# Questions about a minibinder for a UPF0102 protein

The target is the UPF0102 protein HMPREF9129_1961, from Peptoniphilaceae. Its binding site runs along a helix and takes in nearby loops and strand residues. The binder is a 94-residue minibinder.

Target sequence: MNNKEFGDYGEQIVTDYLVSKGCKILDRNYRANGTEIDIICLDKNIIVFVEVKSRRSKKFGNAFEAVDERKIKNIIKTSMNYLIKYDYTHLQVRFDVVEYYSTGEINHIENAFEVV

Starting binder sequence: MRRKVSPEEKRAVVRRLRRAEGDPEAIVEVLREVAEQLADAEGLRLTPEEIDEASSKLLNAYVDLKFSGEPLDEEAAARILGGLLDLAEIRARR

Co-folded model of the target and the binder:
């Protein structure tokens, strides 16, 4: 399975996981401003912007990496613009990272980063 | 207010954004209100979609500022609001 196929598979597994936790999926692979949000969902009254990390090995898994600051900035821009476009400005906002490992394990990190 | 935002208006924007800091929904609401106020001052009757586009320009400038490490002061507010001096351009693209 190449990296794209592994990422797509992992994203679907994470989607199913979020649904099993009671989340309602609003959007997938939402693209704007040159950035993609993997999954956008509702967890009760919280709109959650989810970054999916597919890992082949636990040795390399760290969802919260300092070197991704530019990606975090772009995710925040795109997500807040999503709030404007779809008028979700009345909901609480959360940014999560969900790691999917080739072993089938999921590591869900709630509030992985915050808006500044 | 066709050309310039007064120092007092800049300070008000700074104060409102500082109160909203860390709160994405509050930040978006402040910037939307600012976009509406600027359109009114320019005599422009923008559609909801045009207000959304204006709000987005302000938001992008705000996020750029916050990640730059620069302080949120009147000069920064002027730069954020400068992104909206193109309101006539937003209308023209419609």
């Amino acid at each position: 399975m190449n990296n794209k196929e592994f990422g797509d598979y992992g994203e679907q597994i994470v989607t199913d996981y979020l649904v099993s936790k009671g989340c309602k999926i609003l959007d997938r692979n939402y693209r704007a401003n040159g950035t993609e949000i993997d999954i956008i969902c509702l967890d009760k009254n919280i709109i959650v912007f989810v970054e999916v990390k597919s890992r082949r090995s636990k040795k390399f898994g760290n969802a919260f990496e300092a070197v991704d600051e530019r990606k975090i900035k772009n995710i925040i821009k795109t997500s807040m613009n999503y709030l404007i476009k779809y008028d979700y400005t009345h909901l609480q906002v959360r940014f999560d990272v969900v790691e999917y490992y080739s072993t089938g394990e999921i590591n869900h990190i709630e509030n992985a980063f915050e808006v500044v | 207010m066709r050309r310039k935002v007064s120092p007092e208006e800049k300070r008000a924007v700074v104060r409102r954004l500082r109160r909203a800091e860390g709160d994405p929904e509050a930040i978006v609401e402040v910037l939307r209100e600012v976009a509406e106020q600027l359109a009114d001052a320019e005599g422009l009757r923008l559609t909801p979609e045009e207000i959304d586009e204006a709000s987005s320009k302000l938001l992008n400038a705000y996020v750029d500022l916050k990640f730059s490490g620069e302080p949120l002061d009147e000069e920064a507010a002027a730069r954020i609001l400068g992104g909206l001096l193109d309101l006539a351009e937003i209308r023209a693209r419609r």

All structures and outcomes here come from model predictions, and none from experiment. Each trial mutates the parent sequence, meaning the best binder so far, and is compared with it.

## How is the favourability of binding affected by glutamate 25 to aspartate with phenylalanine 67 to valine?

It is predicted to fall steeply, and the parent sequence stays. In the parent, Glu25 on helix 2 rests against target Thr89, while Phe67 on helix 3 nestles among target Glu69, Ile72, Lys73, Ile76 and Val116. The variant cannot be placed reliably. Valine may be too small to replace the ring, but this trial cannot separate the two mutations.

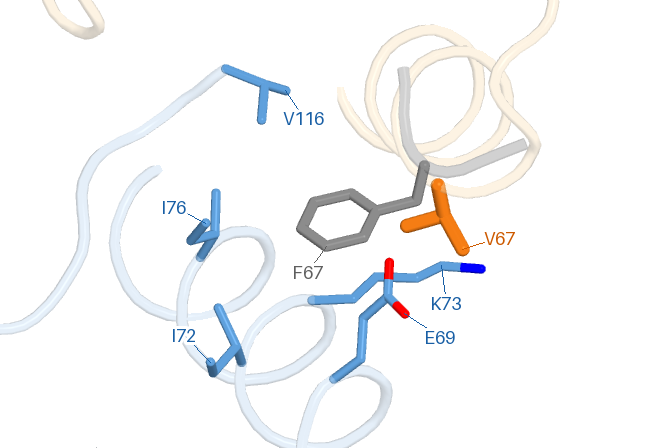
Phenylalanine 67 to valine, overlaid on the parent's pose, with the old side chain gray, the new one orange, and target Glu69, Ile72, Lys73, Ile76 and Val116 blue. Only one of the repeated predictions is pictured each time, with dashes for its possible hydrogen bonds; the text follows the consensus of the predictions, so the two can differ.

## Can you tell me how binding shifts, if at all, with phenylalanine 67 to aspartate?

Predicted binding shifts far downward, so the mutation is dropped. No dependable bound arrangement emerges. A short, charged side chain probably cannot cover target Ile72 and Ile76 as the ring does, and target Glu69 may repel it.

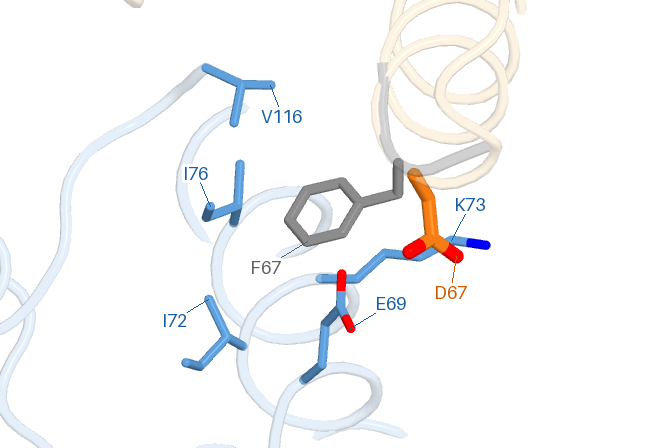
Phenylalanine 67 to aspartate, overlaid on the parent's pose beside target Glu69, Ile72, Lys73 and Ile76.

## What would you expect from glutamate 25 to phenylalanine?

Expect roughly unchanged binding, so the parent sequence stands. Where Glu25 meets target Thr89, the ring reaches target Ile47, Leu83, Tyr88, Leu91 and Val93. Meanwhile, binder Val28 trades target Thr89 for Leu83, and binder Asn60 moves its hydrogen bond from target Asn81 to Asn33. These rearrangements may offset the added hydrophobic contact.

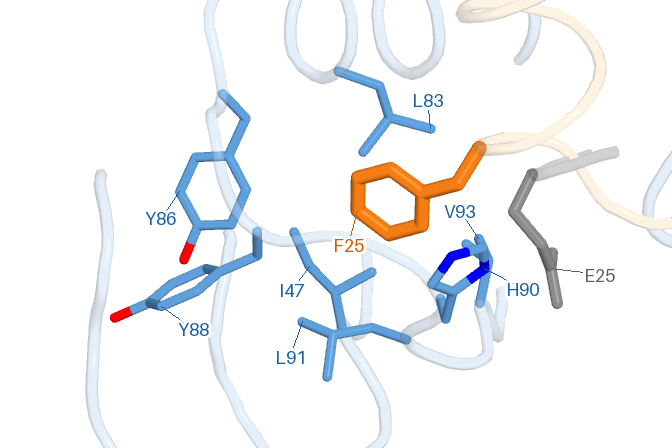
Glutamate 25 to phenylalanine, with target Ile47, Leu83, Tyr88, Leu91 and Val93.

## How does glutamate 29 to arginine affect the favourability of binding?

It goes up in the prediction, and the variant becomes the parent sequence. Glu29, on helix 2, only grazes target Thr89. Arginine is longer and can donate hydrogen bonds, and it makes one to that residue's backbone, which plausibly explains the gain. Binder Glu25 also picks up contact with target Leu91.

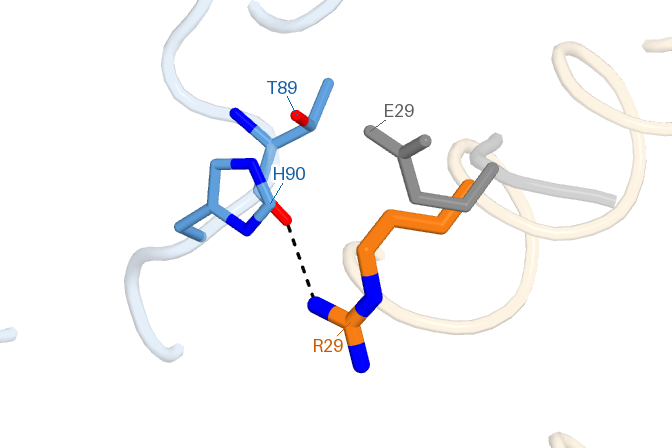
Glutamate 29 to arginine, with target Thr89 and His90.

## Does binding shift with glycine 43 to phenylalanine?

It shifts sharply downward in the model, and glycine stays. Binder Gly43 lies in a loop with no lasting target contact, yet the variant has no trustworthy placement. The contacts do not explain this; the loop may need a backbone shape that glycine adopts more easily.

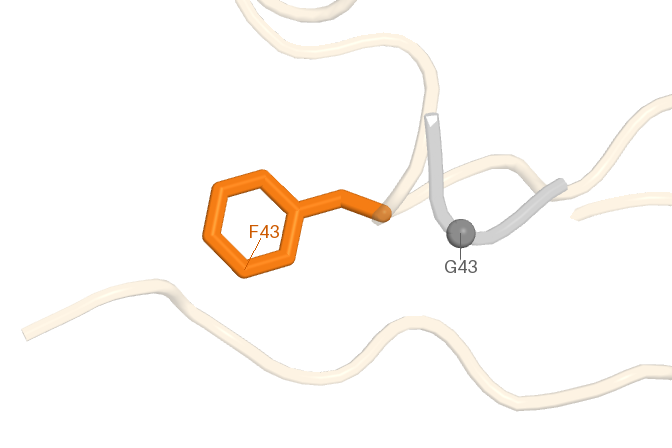
Glycine 43 to phenylalanine, overlaid on the parent's pose, with no target residue close enough to draw.

## What should we expect from isoleucine 27 to lysine with leucine 44 to arginine?

Expect much weaker binding; neither mutation is kept. Ile27, on helix 2, lies against target Met80, while binder Leu44 sits in a loop off the interface. The variant finds no convincing position on the target. Putting a charge against methionine could be costly, though either mutation might be responsible.

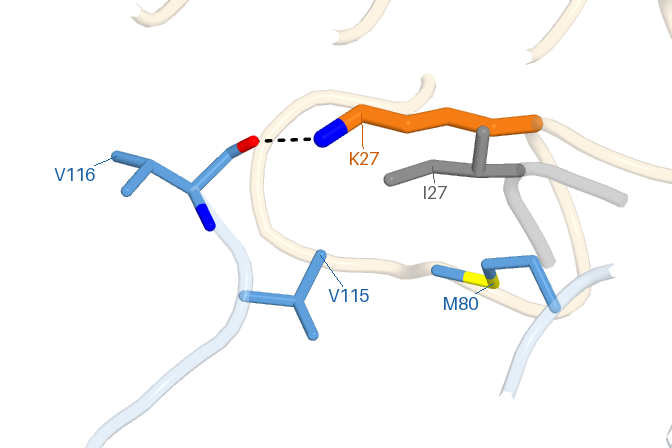
Isoleucine 27 to lysine, with target Met80, Val115 and Val116.

## What do aspartate 23 to glutamate and lysine 66 to leucine do to the favourability of binding?

It is computed to rise, and both join the parent sequence. Binder loop position 23 has no consistent target contact with either side chain. On helix 3, Lys66 leans on target Val116, whereas Leu66 merely brushes target Val115. The contacts offer no clear explanation, and neither mutation can be credited alone.

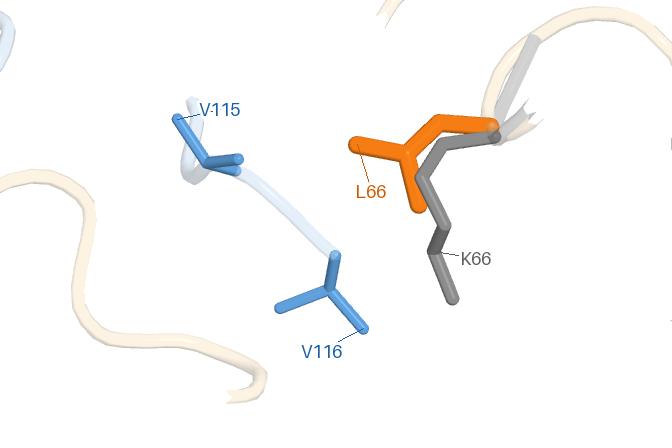
Lysine 66 to leucine, with target Val115 and Val116.

## How does binding shift, if at all, with glutamate 25 to alanine?

Predicted binding shifts upward, and alanine is carried forward. Binder Glu25 touches target Thr89 and Leu91; Ala25 keeps only Thr89. Alanine suits helices and may help by removing a charge beside a largely hydrophobic patch without adding phenylalanine's bulk.

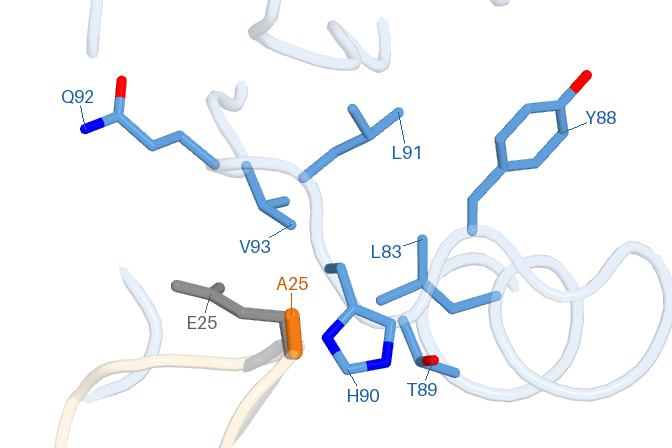
Glutamate 25 to alanine, with target Leu83, Tyr88, Thr89, Leu91 and Val93.

## What would you expect if glutamate 21 to aspartate were applied?

Expect about the same binding, with the parent sequence retained. Glu21, in a binder loop, skims target Val116, and the shorter aspartate loses that touch. So marginal a contact apparently contributes little.

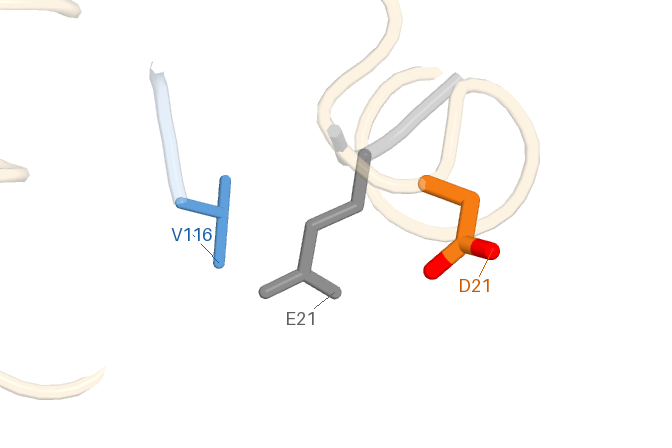
Glutamate 21 to aspartate, with target Val116.

## How is the thermodynamic favourability of binding affected by arginine 29 to histidine?

It is predicted to go down, so arginine stays. Binder Arg29 hydrogen-bonds to the backbone of target Thr89 and lies along Thr89 and His90. Histidine holds none of these contacts, which supports the idea that arginine's reach matters.

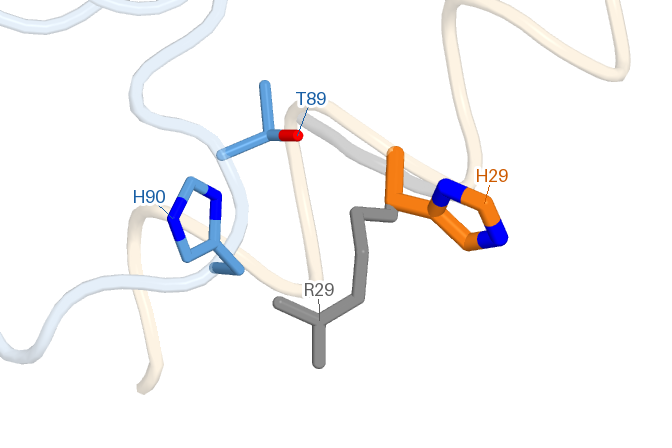
Arginine 29 to histidine, with target Thr89 and His90.

## Could you say whether binding shifts with leucine 81 to isoleucine?

It hardly shifts in the model, and the parent sequence stands. Neither side chain at this position on binder helix 4 engages the target, and the fold presumably accepts either of these similar hydrophobic residues.

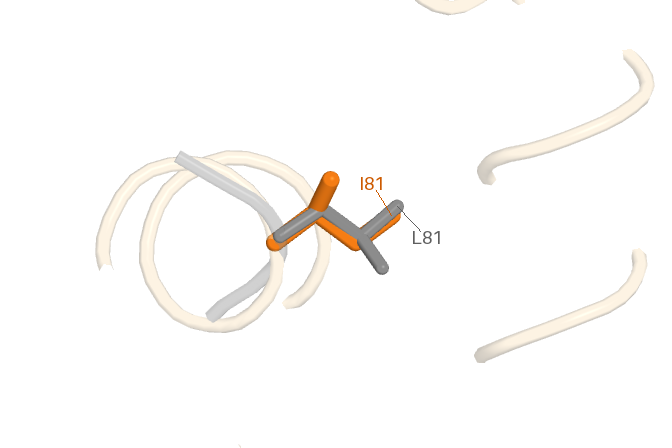
Leucine 81 to isoleucine, with no target residue near enough to show.

## What can be expected of leucine 44 to glutamate?

Expect essentially unchanged binding; leucine is retained. This binder loop position stays off the interface before and after. Its tolerance of a charge hints that isoleucine 27 to lysine drives the loss in the earlier pair, although glutamate is an imperfect stand-in for arginine.

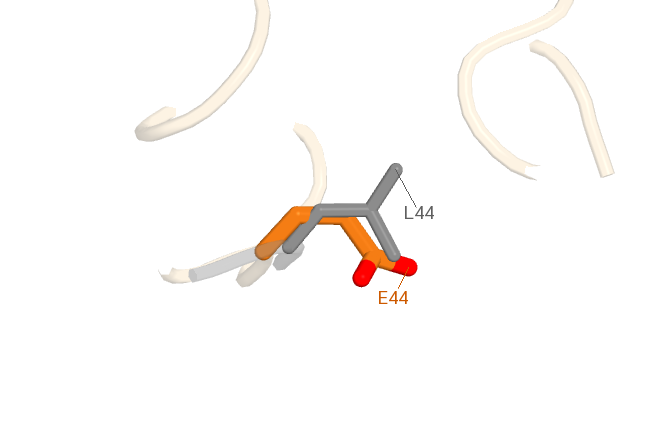
Leucine 44 to glutamate, with no target residue within drawing range.

## How does valine 28 to phenylalanine affect the favourability of binding?

It drops greatly in the prediction, and valine stays. Val28, on helix 2, fits against Met80, Leu83 and Ile84 of the target helix. The variant cannot be positioned with confidence, suggesting that this hydrophobic spot lacks room for a ring.

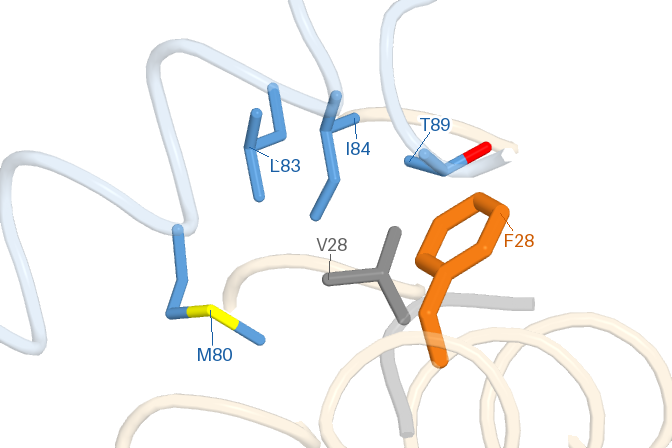
Valine 28 to phenylalanine, with target Met80, Leu83, Ile84 and Thr89.

## Is there a shift in binding with arginine 32 to lysine?

Hardly any is predicted, so the parent sequence remains. Arg32, on helix 2, forms a salt bridge with target Asp87 and a hydrogen bond to the backbone of target Ile84. Lysine only just reaches Asp87. Arginine's bonds may bring little net benefit, perhaps because water competes for them.

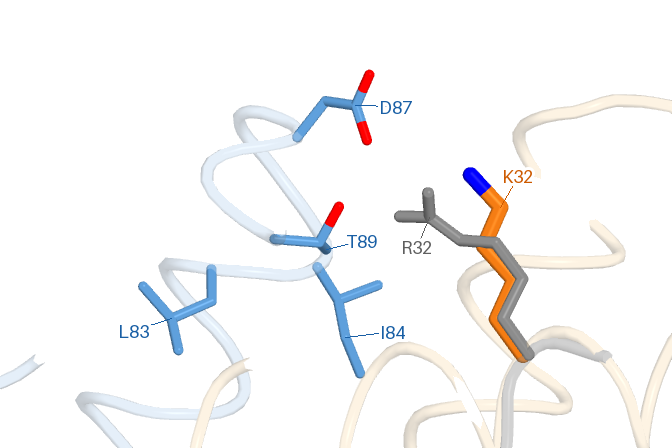
Arginine 32 to lysine, with target Leu83, Ile84, Asp87 and Thr89.

## What would you expect from arginine 32 to glutamate with asparagine 60 to aspartate?

Expect similar binding, and neither mutation is adopted. Binder Glu32 gives up arginine's bonds and lightly touches target Ile84 and Thr89. On helix 3, Asp60 preserves asparagine's contact with target Lys77 and hydrogen bond to target Asn81. Both mutations may be mild, or a negative charge near Lys77 may offset a loss.

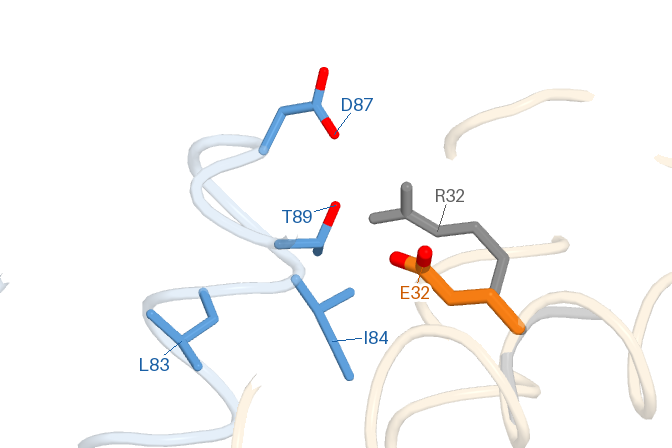
Arginine 32 to glutamate, with target Leu83, Ile84, Asp87 and Thr89.

## What happens to the favourability of binding with valine 63 to glutamine?

It is computed to fall a long way, and valine is kept. Val63, on helix 3, sits against target Ile76 and Lys77. Glutamine still touches Lys77 and hydrogen-bonds to its backbone, but leaves Ile76. Target Asn81 also loses its hydrogen bonds with binder Ser56 and Asn60 and its contact with binder Leu59. The longer, polar side chain seems to unsettle the fit between the helices.

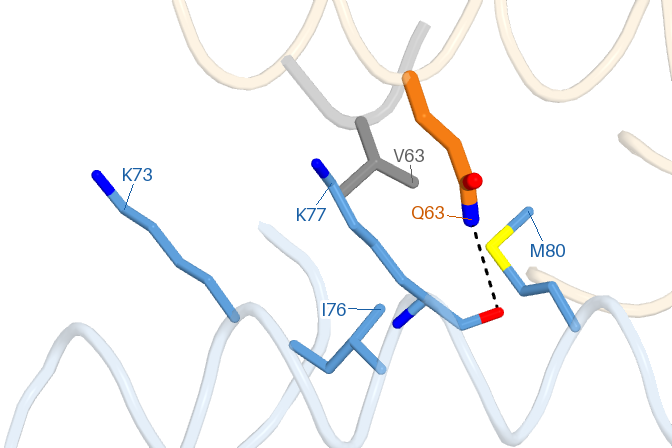
Valine 63 to glutamine, with target Lys73, Ile76, Lys77 and Met80.

## Which way, if any, does binding shift with valine 28 to tryptophan?

Modelled binding shifts far downward, so the mutation is discarded. Binder Val28 contacts target Met80, Leu83 and Ile84, whereas tryptophan yields no reliable complex. As with phenylalanine here, excess bulk is the likely cause.

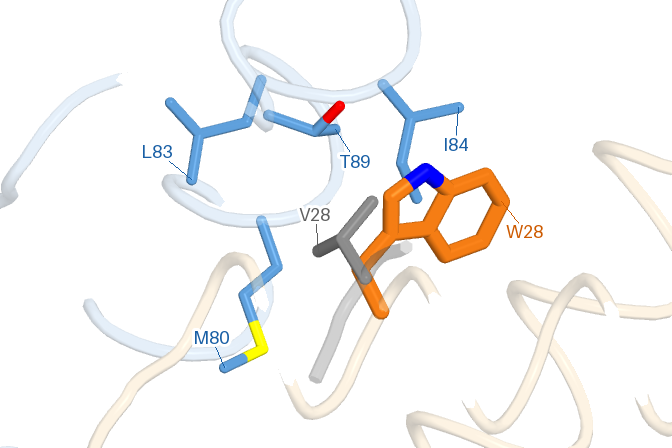
Valine 28 to tryptophan, with target Met80, Leu83, Ile84 and Thr89.

## What should we expect from arginine 32 to glutamate with phenylalanine 67 to tyrosine?

Expect far weaker binding, leaving the parent sequence in place. The binder sits differently, and its Glu32 keeps none of arginine's target contacts. Binder Tyr67 retains target Lys73 and Ile76 but exchanges Glu69 and Ile72 for Lys77 and Met80. Since Glu32 is tolerated alongside Asp60, suspicion falls on tyrosine's added hydroxyl, though that mutation is not tested alone.

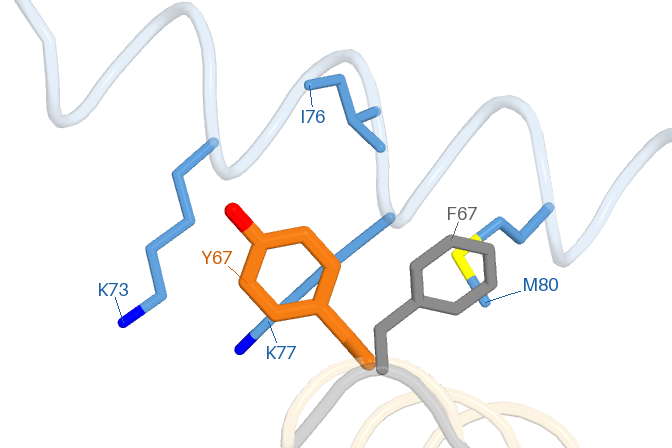
Phenylalanine 67 to tyrosine, with the parent overlaid on the new pose beside target Lys73, Ile76, Lys77 and Met80.

## Which design comes out best?

The best combines glutamate 29 to arginine, aspartate 23 to glutamate, lysine 66 to leucine and glutamate 25 to alanine. It is predicted to bind far better than the start, with a confidently modelled interface.

Final binder sequence: MRRKVSPEEKRAVVRRLRRAEGEPAAIVRVLREVAEQLADAEGLRLTPEEIDEASSKLLNAYVDLLFSGEPLDEEAAARILGGLLDLAEIRARR

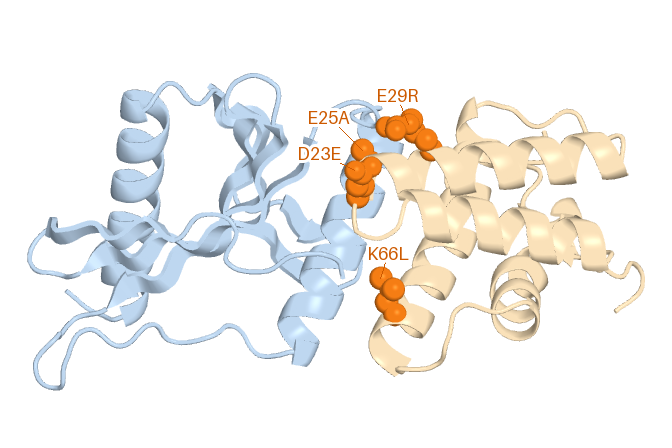
The final complex, with the target pale blue, the binder pale orange and side chains that differ from the start as orange spheres.

## What does this target want from a binder?

The predictions favour two binder helices presenting closely fitted hydrophobic side chains. On helix 2, compact Val28 meets target Met80, Leu83 and Ile84, with binder Pro24 and Ile27 also covering Met80. On helix 3, Leu59 and Val63 follow the target helix, and Phe67 lays a nonpolar ring against target Ile72 and Ile76.

Around this core, they favour small alanine at binder position 25 and a long hydrogen-bond donor, arginine, at 29 to reach the backbone of target Thr89. The best design also keeps binder Ser56 and Asn60 bonded to target Asn81, and binder Asp64 paired with target Lys73 and Lys77, though Ser56 and Asp64 are never varied. Binder position 32 appears more forgiving.

In the binder, the predictions argue against aromatic bulk at 28, histidine at 29, glutamine at 63, aspartate at 67 and phenylalanine in place of loop Gly43. Lysine at 27 and valine or tyrosine at 67 are also suspect, on the evidence of paired mutations only.